The target is a bacterial STAS domain-containing protein, with the sequence: MGYPYVLRAGGPLQVSTVHPAQRVIRAPAVLGLPTREEFRHAANELMDEMAEGNGQLVVDLSETREVDSSGLNVLVMIHRHASDRRQAVVLRGVGPQLEYLLVLTKLDDLFAFEPGVPTPPRG

The starting antibody Fv, with VH and VL each numbered sequentially from its first residue, is: VH: EVQLVESGGGLVQPGGSLRLSCAASEFMNDANFFSWVRQAPGKGLEWVSVIFRKGRTYYADSVKGRFTISRDNSKNTLYLQMNSLRAEDTGVYYCAREEMGAFDYWGQGTLVTVSS VL: DIQMTQSPSSLSASVGDRVTITCQASQDISKFLNWYQQKPGKAPKLLIFDASSLQTGVPSRFSASGSGTDFTFTISSLQPEDIATYYCHQFRTYGTTFGQGTRLEIK

Backbone model:
């Protein structure tokens, strides 16, 4: 059983599901040293709930305004974990500054990309 | 060792256009990133533009919409098309190879003078 | 854009002196900072990358340190051939920026 699709704005982490073989996690506004460990752990848990050789983790960066080198490192660790499980990682809503850093460091080839989607209204 | 040679600089009137070229001594490919950096007479360095792989380009706000960076890997050549030139665009234009954010090889520069 | 402020704007020193130049970023740039030397009439040359790493072929009298917003560049024993303008350069963001430069002269 995978995680249910749940979008919760304003929490430290967002857990949602769109399809049976997909999990969505919303990255914090600042992805770096203070937030990286909690974020990495949550992402790994979502990946571990999907079967090996199947599944896709969507990392939603639409509201992320700052990523430092430690935040880039977390994305690499998430990629590595997914690769070990033969799963995919998709970065959603990557802004121009994060795109620049990914291309600059030649990390852009590790991920698939998709445009951001509107955040559902809070209930 | 990479050698970079700029050409195409010269005198041009405000509002005019000029195309700079930068010839590289080694084969260009998508793994190599290149920038243009300029220097007004007696002033400091100002980054102008960069081209990354897959045709991704970025520009300084001062030139966005007027300048276009491009590359032709089959000719080992980087270009800067400069349109709507202004007096403040006057300076020496360097092409530089970028590796992980550092400009590790530079050309000798070509002078662009924008003056009536 | 991230503003880079170098200090001092110029200085004079004697051969053998220890020279220190500082660079301050307007916001946290981690270690995304380089140092360049530009001798009169020449193109810039990379000396230091990633805040503290010495580029191949650069003499060991050059060094640098720092992280975040405050960075220091040092020449341990000034030589006559070190007459140049020195620039720091942040690459944390596109719209990458240089400091205004520090002109170094020999007394």
């Amino acid at each position: 059983m995978g995680y249910p699709y749940v979008l919760r704005a304003g929490g430290p982490l967002q857990v949602s599901t769109v399809h049976p073989a997909q999990r969505v996690i919303r990255a914090p506004a600042v992805l770096g040293l203070p937030t990286r460990e909690e974020f990495r752990h949550a992402a790994n848990e979502l990946m571990d709930e999907m079967a090996e050789g199947n599944g896709q983790l969507v990392v939603d960066l639409s509201e992320t305004r700052e990523v430092d080198s430690s935040g880039l490192n977390v994305l690499v660790m998430i990629h590595r974990h997914a690769s070990d499980r033969r799963q995919a990682v998709v970065l959603r809503g990557v802004g121009p500054q994060l795109e620049y850093l990914l291309v600059l460091t030649k990390l852009d080839d590790l991920f698939a990309f998709e445009p951001g989607v509107p955040t559902p209204p809070r209930g | 060792e990479v050698q970079l040679v700029e050409s195409g600089g010269g005198l041009v009137q405000p509002g005019g256009s000029l195309r700079l070229s930068c010839a590289a001594s080694e084969f260009m490919n998508d793994a190599n990133f290149f920038s243009w950096v300029r220097q007004a007479p007696g002033k400091g360095l100002e980054w102008v533009s960069v081209i990354f792989r897959k045709g991704r380009t970025y520009y300084a706000d001062s030139v966005k919409g007027r300048f276009t960076i491009s590359r032709d890997n089959s000719k080992n050549t980087l270009y800067l098309q400069m349109n709507s030139l202004r007096a403040e665009d006057t300076g020496v234009y360097y092409c530089a190879r970028e590796e992980m954010g550092a400009f590790d090889y530079w050309g000798q520069g070509t002078l662009v003078t924008v003056s009536s | 854009d991230i503003q880079m402020t170098q200090s001092p704007s110029s200085l004079s020193a004697s051969v053998g002196d220890r020279v220190t130049i500082t660079c301050q970023a307007s916001q946290d740039i981690s270690k995304f900072l380089n140092w360049y030397q530009q001798k009169p009439g020449k193109a810039p040359k990379l000396l230091i990358f990633d805040a503290s790493s010495l580029q191949t072929g650069v003499p060991s009298r050059f060094s640098a340190s720092g992280s975040g917003t405050d960075f220091t560049f040092t020449i341990s024993s000034l030589q006559p051939e070190d007459i140049a303008t020195y620039y720091c350069h942040q690459f944390r963001t596109y719209g990458t920026t240089f400091g205004q430069g520090t002109r170094l002269e020999i007394k």

Every structure and outcome here comes from computer prediction, and none from a laboratory measurement.

Step 1 is VH Arg53Tyr, in CDR-H2. The starting design cannot be placed reliably on the target, so we cannot say what Arg53 touches. The variant is predicted to bind worse. It has no dependable placement either, which leaves no contacts to explain the cost of exchanging a positive charge for an aromatic ring.

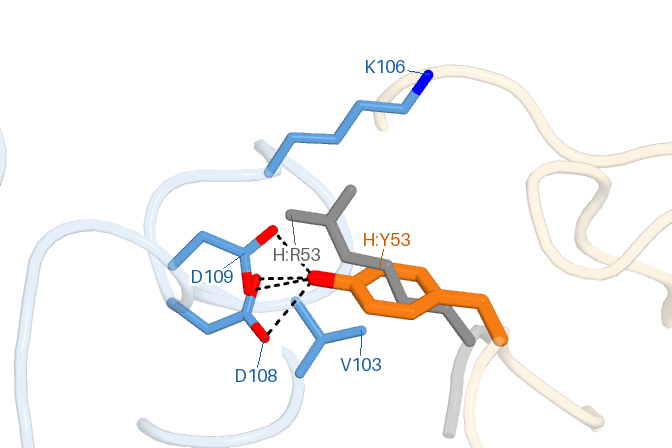
VH Arg53Tyr is shown with target Val103, Lys106, Asp108 and Asp109, with the old side chain in gray, the new one in orange and the target's residues in blue. In every panel, a dashed line is a polar contact in that particular model; the text goes by what most predictions agree on, which may be fewer bonds.

Step 2 combines VH Phe33Tyr in CDR-H1 with VH Gly101Trp in CDR-H3, neither at a position with known contacts. Computed binding goes down, and the position of the Fv stays uncertain. One mutation adds a hydroxyl and the other puts a bulky side chain on a flexible glycine site, but their effects cannot be separated.

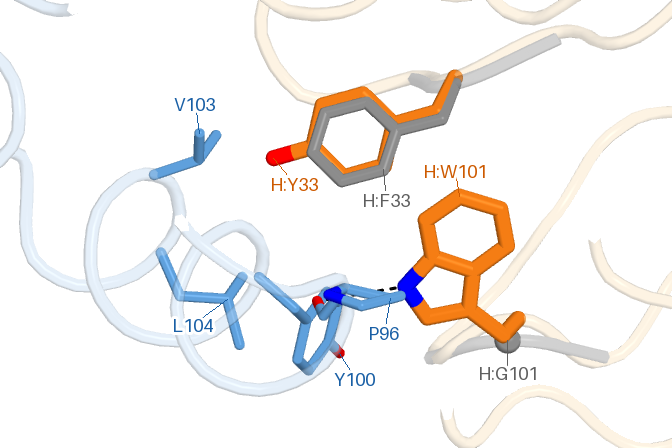
VH Phe33Tyr and Gly101Trp appear with target Pro96, Tyr100, Val103 and Leu104, the old binder laid onto the new pose.

Step 3 pairs VH Phe33Leu with VH Met100Leu, in the same two loops and again without established partners for the old residues. This design ranks lower than the parent sequence. Both positions remain hydrophobic while changing shape, but no trustworthy complex emerges to show which change matters.

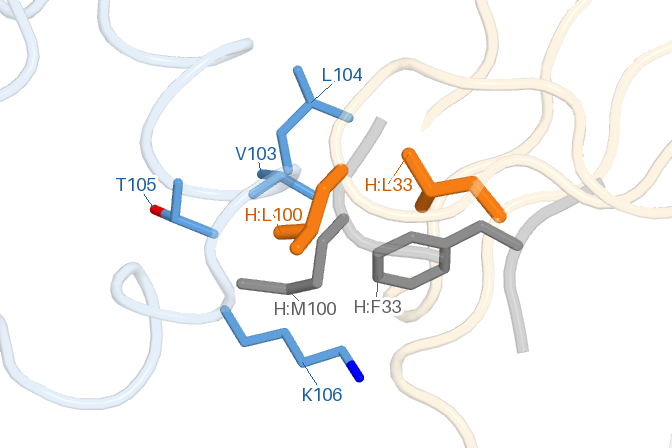
VH Phe33Leu and Met100Leu are drawn with target Val103, Leu104, Thr105 and Lys106.

Step 4 replaces two arginines whose contacts are likewise unknown, through VH Arg56Leu in CDR-H2 and VL Arg92Tyr in CDR-L3. The variant is predicted to bind far better and becomes the parent sequence.

There is now a well-defined interface to read. VH Leu56 rests against Val103 on a target helix. VL Tyr92 hydrogen bonds to the backbone of target Val67, in a loop, and lies against target Gln97, to which its own backbone also hydrogen bonds. Leucine plausibly suits a nonpolar neighbor better than arginine does, while tyrosine offers both a flat packing surface and a polar tip. Since the mutations arrive together, the credit belongs to the pair.

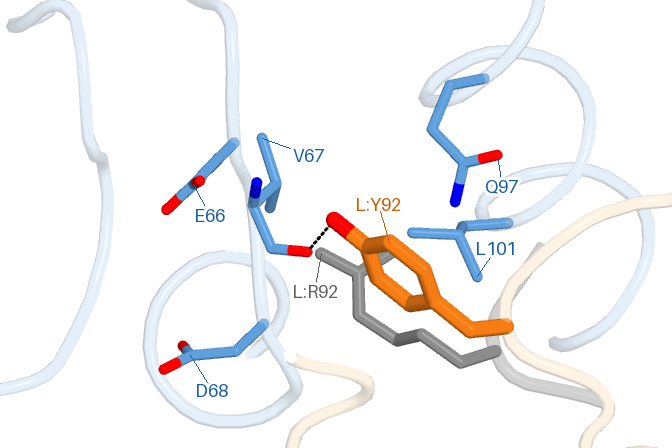
VL Arg92Tyr is shown among target Glu66, Val67, Asp68, Gln97 and Leu101.

Step 5 makes VH Arg53Glu and VH Met100Val. In the parent sequence, Arg53 forms salt bridges with target Asp108 and Asp109, runs alongside target Lys106 and hydrogen bonds to its backbone. Met100 leans on target Thr105. Computed binding falls sharply, and the complex is no longer modelled with confidence. A glutamate facing these aspartates would replace attraction with repulsion. That is a likely cause, although the shorter, branched valine may contribute too.

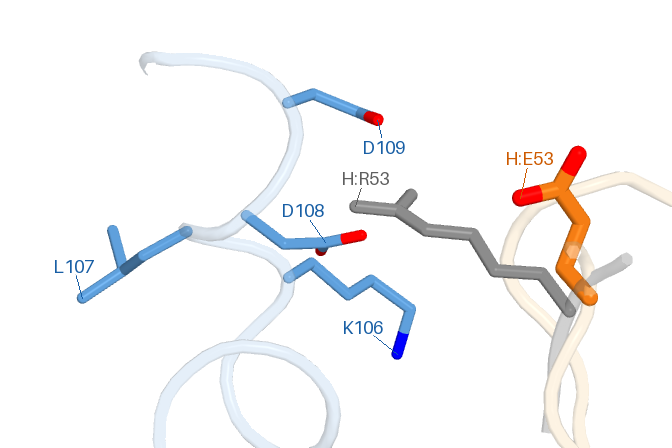
VH Arg53Glu is drawn with target Lys106, Leu107, Asp108 and Asp109.

Step 6 is VH Phe52Leu, in CDR-H2, where the phenylalanine ring sits against target Tyr100, Val103 and Leu104. The mutation is predicted to be harmful. Of those partners, leucine keeps only Val103. Elsewhere, VH Phe33 gains contact with Val103, VH Leu56 reaches target Glu99 and VL Ser30 hydrogen bonds to target Ser69, while VL Tyr92 stops packing against Gln97. Hydrophobicity alone seems insufficient at VH position 52: spanning this patch of helix probably takes a broad ring.

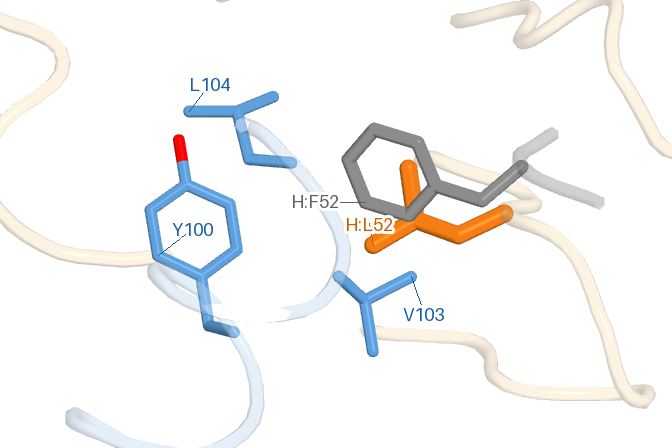
VH Phe52Leu is shown beside target Tyr100, Val103 and Leu104.

Step 7 tests VH Arg53Ser alone, changing the residue that engages target Lys106, Asp108 and Asp109. The design ranks lower. Serine only grazes target Val103 and Asp108, and the salt bridges and the bond to the Lys106 backbone are gone. VL Phe32 also loses contact with target Asp68. New contacts, including a hydrogen bond from VH Tyr58 to target Glu99, do not make up the difference. The likely explanation is that serine has neither the reach nor the charge to serve this acidic site.

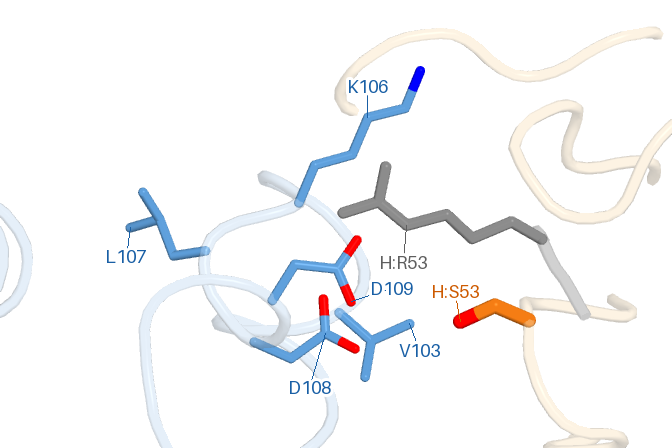
VH Arg53Ser appears with target Val103, Lys106, Leu107, Asp108 and Asp109.

Step 8, VH Phe52Arg, changes the ring that covers target Tyr100, Val103 and Leu104. The variant is predicted to bind far worse, and it has no reliable placement on the target. Burying a charge against this largely nonpolar surface would cost favorable interactions with water and give little in return. That would explain why arginine fares worse than leucine, which at least preserves the nonpolar character.

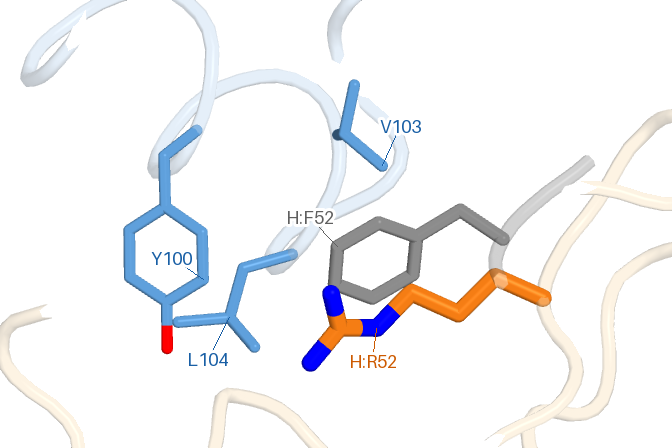
VH Phe52Arg is drawn with target Tyr100, Val103 and Leu104.

Step 9 moves to CDR-L1 with VL Phe32Leu. The phenylalanine touches target Asp68, Ser69 and Leu101. Computed binding goes down. Leucine makes no consistent contact with the target, and the effect spreads: VH Phe33 and Phe52 both lose target Leu104, and VL Tyr92 loses its packing with Gln97. Contacts appear instead with target Glu99 and Pro96. The ring may therefore help set the angle of the whole Fv, as well as filling its own space.

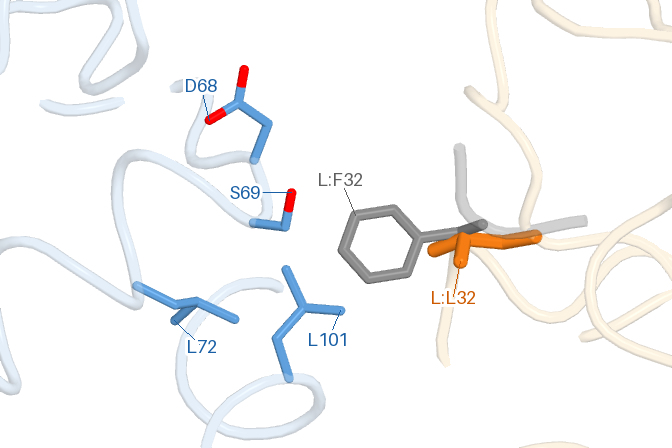
VL Phe32Leu is shown with target Asp68, Ser69, Leu72 and Leu101.

Step 10 combines VH Leu56Val with VL Tyr92Arg. Leu56 contacts target Val103, and Tyr92 links target Val67 and Gln97. The design ranks far lower, and the modelled complex becomes uncertain again. Restoring the arginine may remove the fit that tyrosine provides, and valine may be too short to reach Val103. This supports the importance of the pair from step 4, but with both positions changed it still does not tell us which matters more.

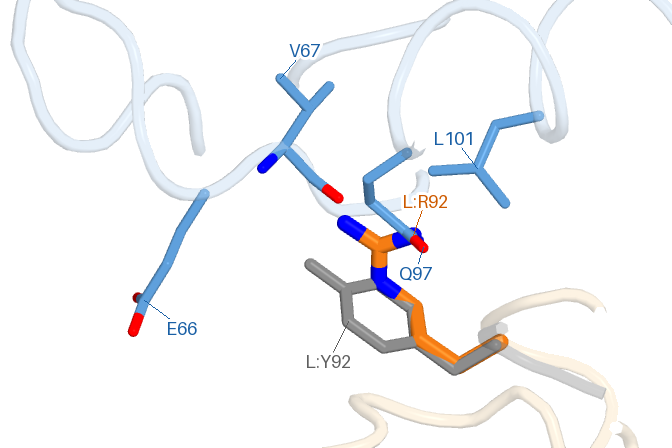
VL Tyr92Arg appears with target Glu66, Val67, Gln97 and Leu101, the variant laid onto the earlier design's pose.

Step 11 is VH Phe33Met, at a ring that lies against target Leu104 and Lys106. The mutation is predicted to be harmful. Methionine retains Leu104 but not Lys106. The backbone hydrogen bonds from VH Ala31 to Lys106 and from VL Thr93 to target Tyr100 disappear, and VH Leu56 shifts from Val103 to Glu99. A flexible chain probably supports this arrangement less well than a rigid ring. The earlier tyrosine and leucine variants also ranked lower, but each carried a second mutation, so they add little evidence.

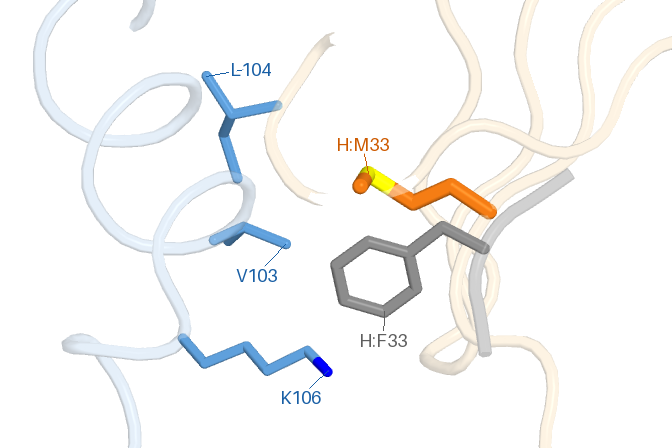
VH Phe33Met is drawn with target Val103, Leu104 and Lys106.

Step 12, VH Arg53Phe, puts an aromatic ring in place of the side chain that meets target Lys106, Asp108 and Asp109. Computed binding drops steeply, and no dependable pose remains. Phenylalanine can form neither salt bridges nor a side-chain hydrogen bond, and it may shield the aspartates from water. Taken with tyrosine, glutamate and serine, this suggests that the site needs arginine's positive, hydrogen-bonding end, and that bulk is no substitute.

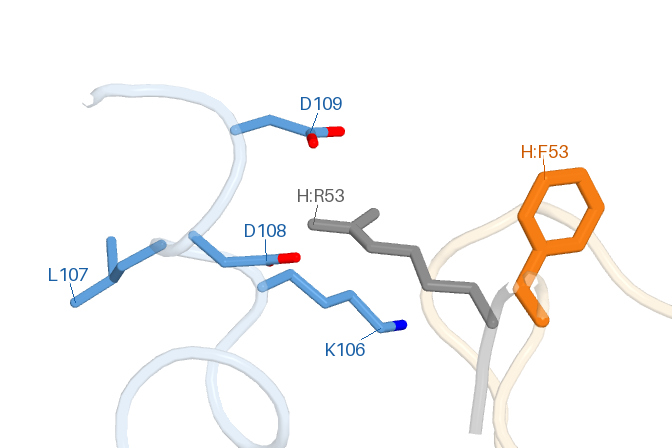
VH Arg53Phe is shown with target Lys106, Leu107, Asp108 and Asp109, the variant laid onto the earlier design's pose.

Step 13 is VH Glu98Asn, in CDR-H3, where glutamate makes only marginal contact with target Leu104. The variant is predicted to bind better and becomes the parent sequence. Asparagine is just as lightly engaged with Leu104, and VH Met100 loses its packing against target Thr105, so the contacts do not explain the gain. One possibility is that a neutral side chain is easier to accommodate than a charge near this hydrophobic surface.

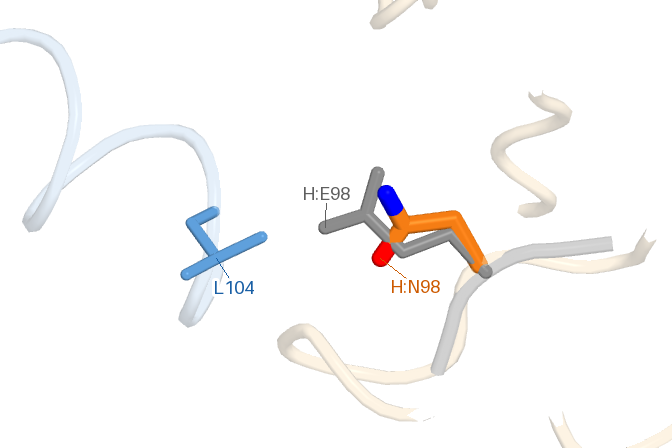
VH Glu98Asn is drawn beside target Leu104.

Step 14 is VL Ser30Asp, in CDR-L1. The serine only brushes target Asp68 and Ser69. The design ranks higher and takes over as the parent sequence. Aspartate hydrogen bonds to both the side chain and the backbone of Ser69, and it also presses against Asp68, bringing like charges close together. The hydrogen bonds apparently outweigh that repulsion. A nearby charge of the same sign is thus a cost to weigh against whatever else the side chain gains.

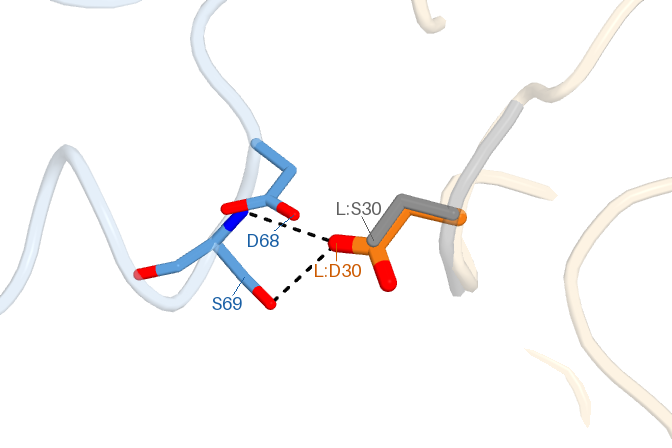
VL Ser30Asp is shown with target Asp68 and Ser69.

Step 15 combines VH Ala31Asn with VH Met100Lys. Ala31 hydrogen bonds through its backbone to target Lys106, while Met100 now lies only loosely near target Leu104, Thr105 and Lys106. Computed binding is essentially unchanged, and the parent sequence is kept. Asn31 preserves the backbone bond, as expected for an interaction that does not use the side chain. Lys100 settles against Thr105, and VH Glu99 gains a salt bridge with target Lys106. These additions bring no net benefit, though opposing effects of the two mutations cannot be excluded.

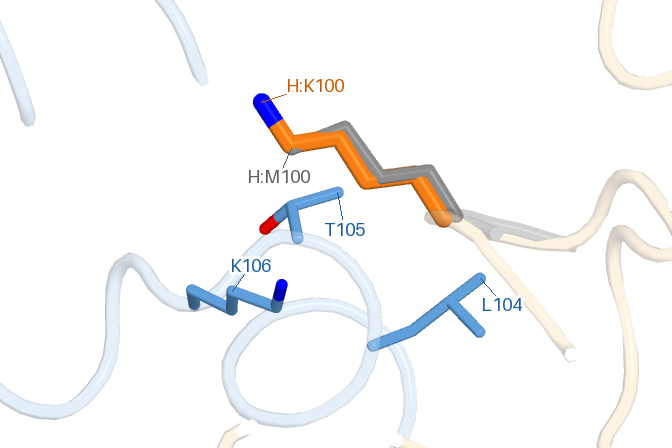
VH Met100Lys appears with target Leu104, Thr105 and Lys106.

The best design overall is the one from step 14, carrying VH Arg56Leu and Glu98Asn with VL Ser30Asp and Arg92Tyr. It is predicted to bind far better than the starting design, through a confidently modelled interface. Its sequence is: VH: EVQLVESGGGLVQPGGSLRLSCAASEFMNDANFFSWVRQAPGKGLEWVSVIFRKGLTYYADSVKGRFTISRDNSKNTLYLQMNSLRAEDTGVYYCARNEMGAFDYWGQGTLVTVSS VL: DIQMTQSPSSLSASVGDRVTITCQASQDIDKFLNWYQQKPGKAPKLLIFDASSLQTGVPSRFSASGSGTDFTFTISSLQPEDIATYYCHQFYTYGTTFGQGTRLEIK

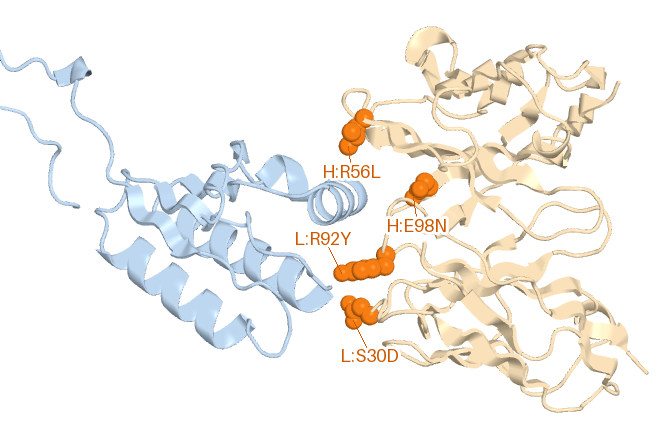
The whole final complex is shown with the target in pale blue, the binder in pale orange and the side chains that differ from the start as orange spheres.

The predictions favor a binder that covers the target's helical patch of Tyr100, Leu101, Val103 and Leu104 with aromatic and other nonpolar side chains. The clearest preferences are for phenylalanine at VH 33, VH 52 and VL 32. VH Tyr58 and VL Tyr94 add contact with Tyr100, VL Phe91 meets Leu104, and the backbones of VL Phe91 and Thr93 hydrogen bond to Tyr100. VH Leu56 against Val103 and VL Tyr92 against Val67, Gln97 and Leu101 are favored as a pair.

Around that core, the predictions favor matched polar groups. Target Asp108 and Asp109 call for arginine at VH 53, supported by VH Lys54, which forms a salt bridge with Asp109. Target Ser69 suits the hydrogen-bond acceptor VL Asp30, and neutral asparagine is preferred to glutamate at VH 98. The changes to avoid are replacing the central phenylalanines with leucine or methionine, putting a charge at VH 52 against the hydrophobic patch, and giving up VH Arg53 for a small, aromatic or acidic residue.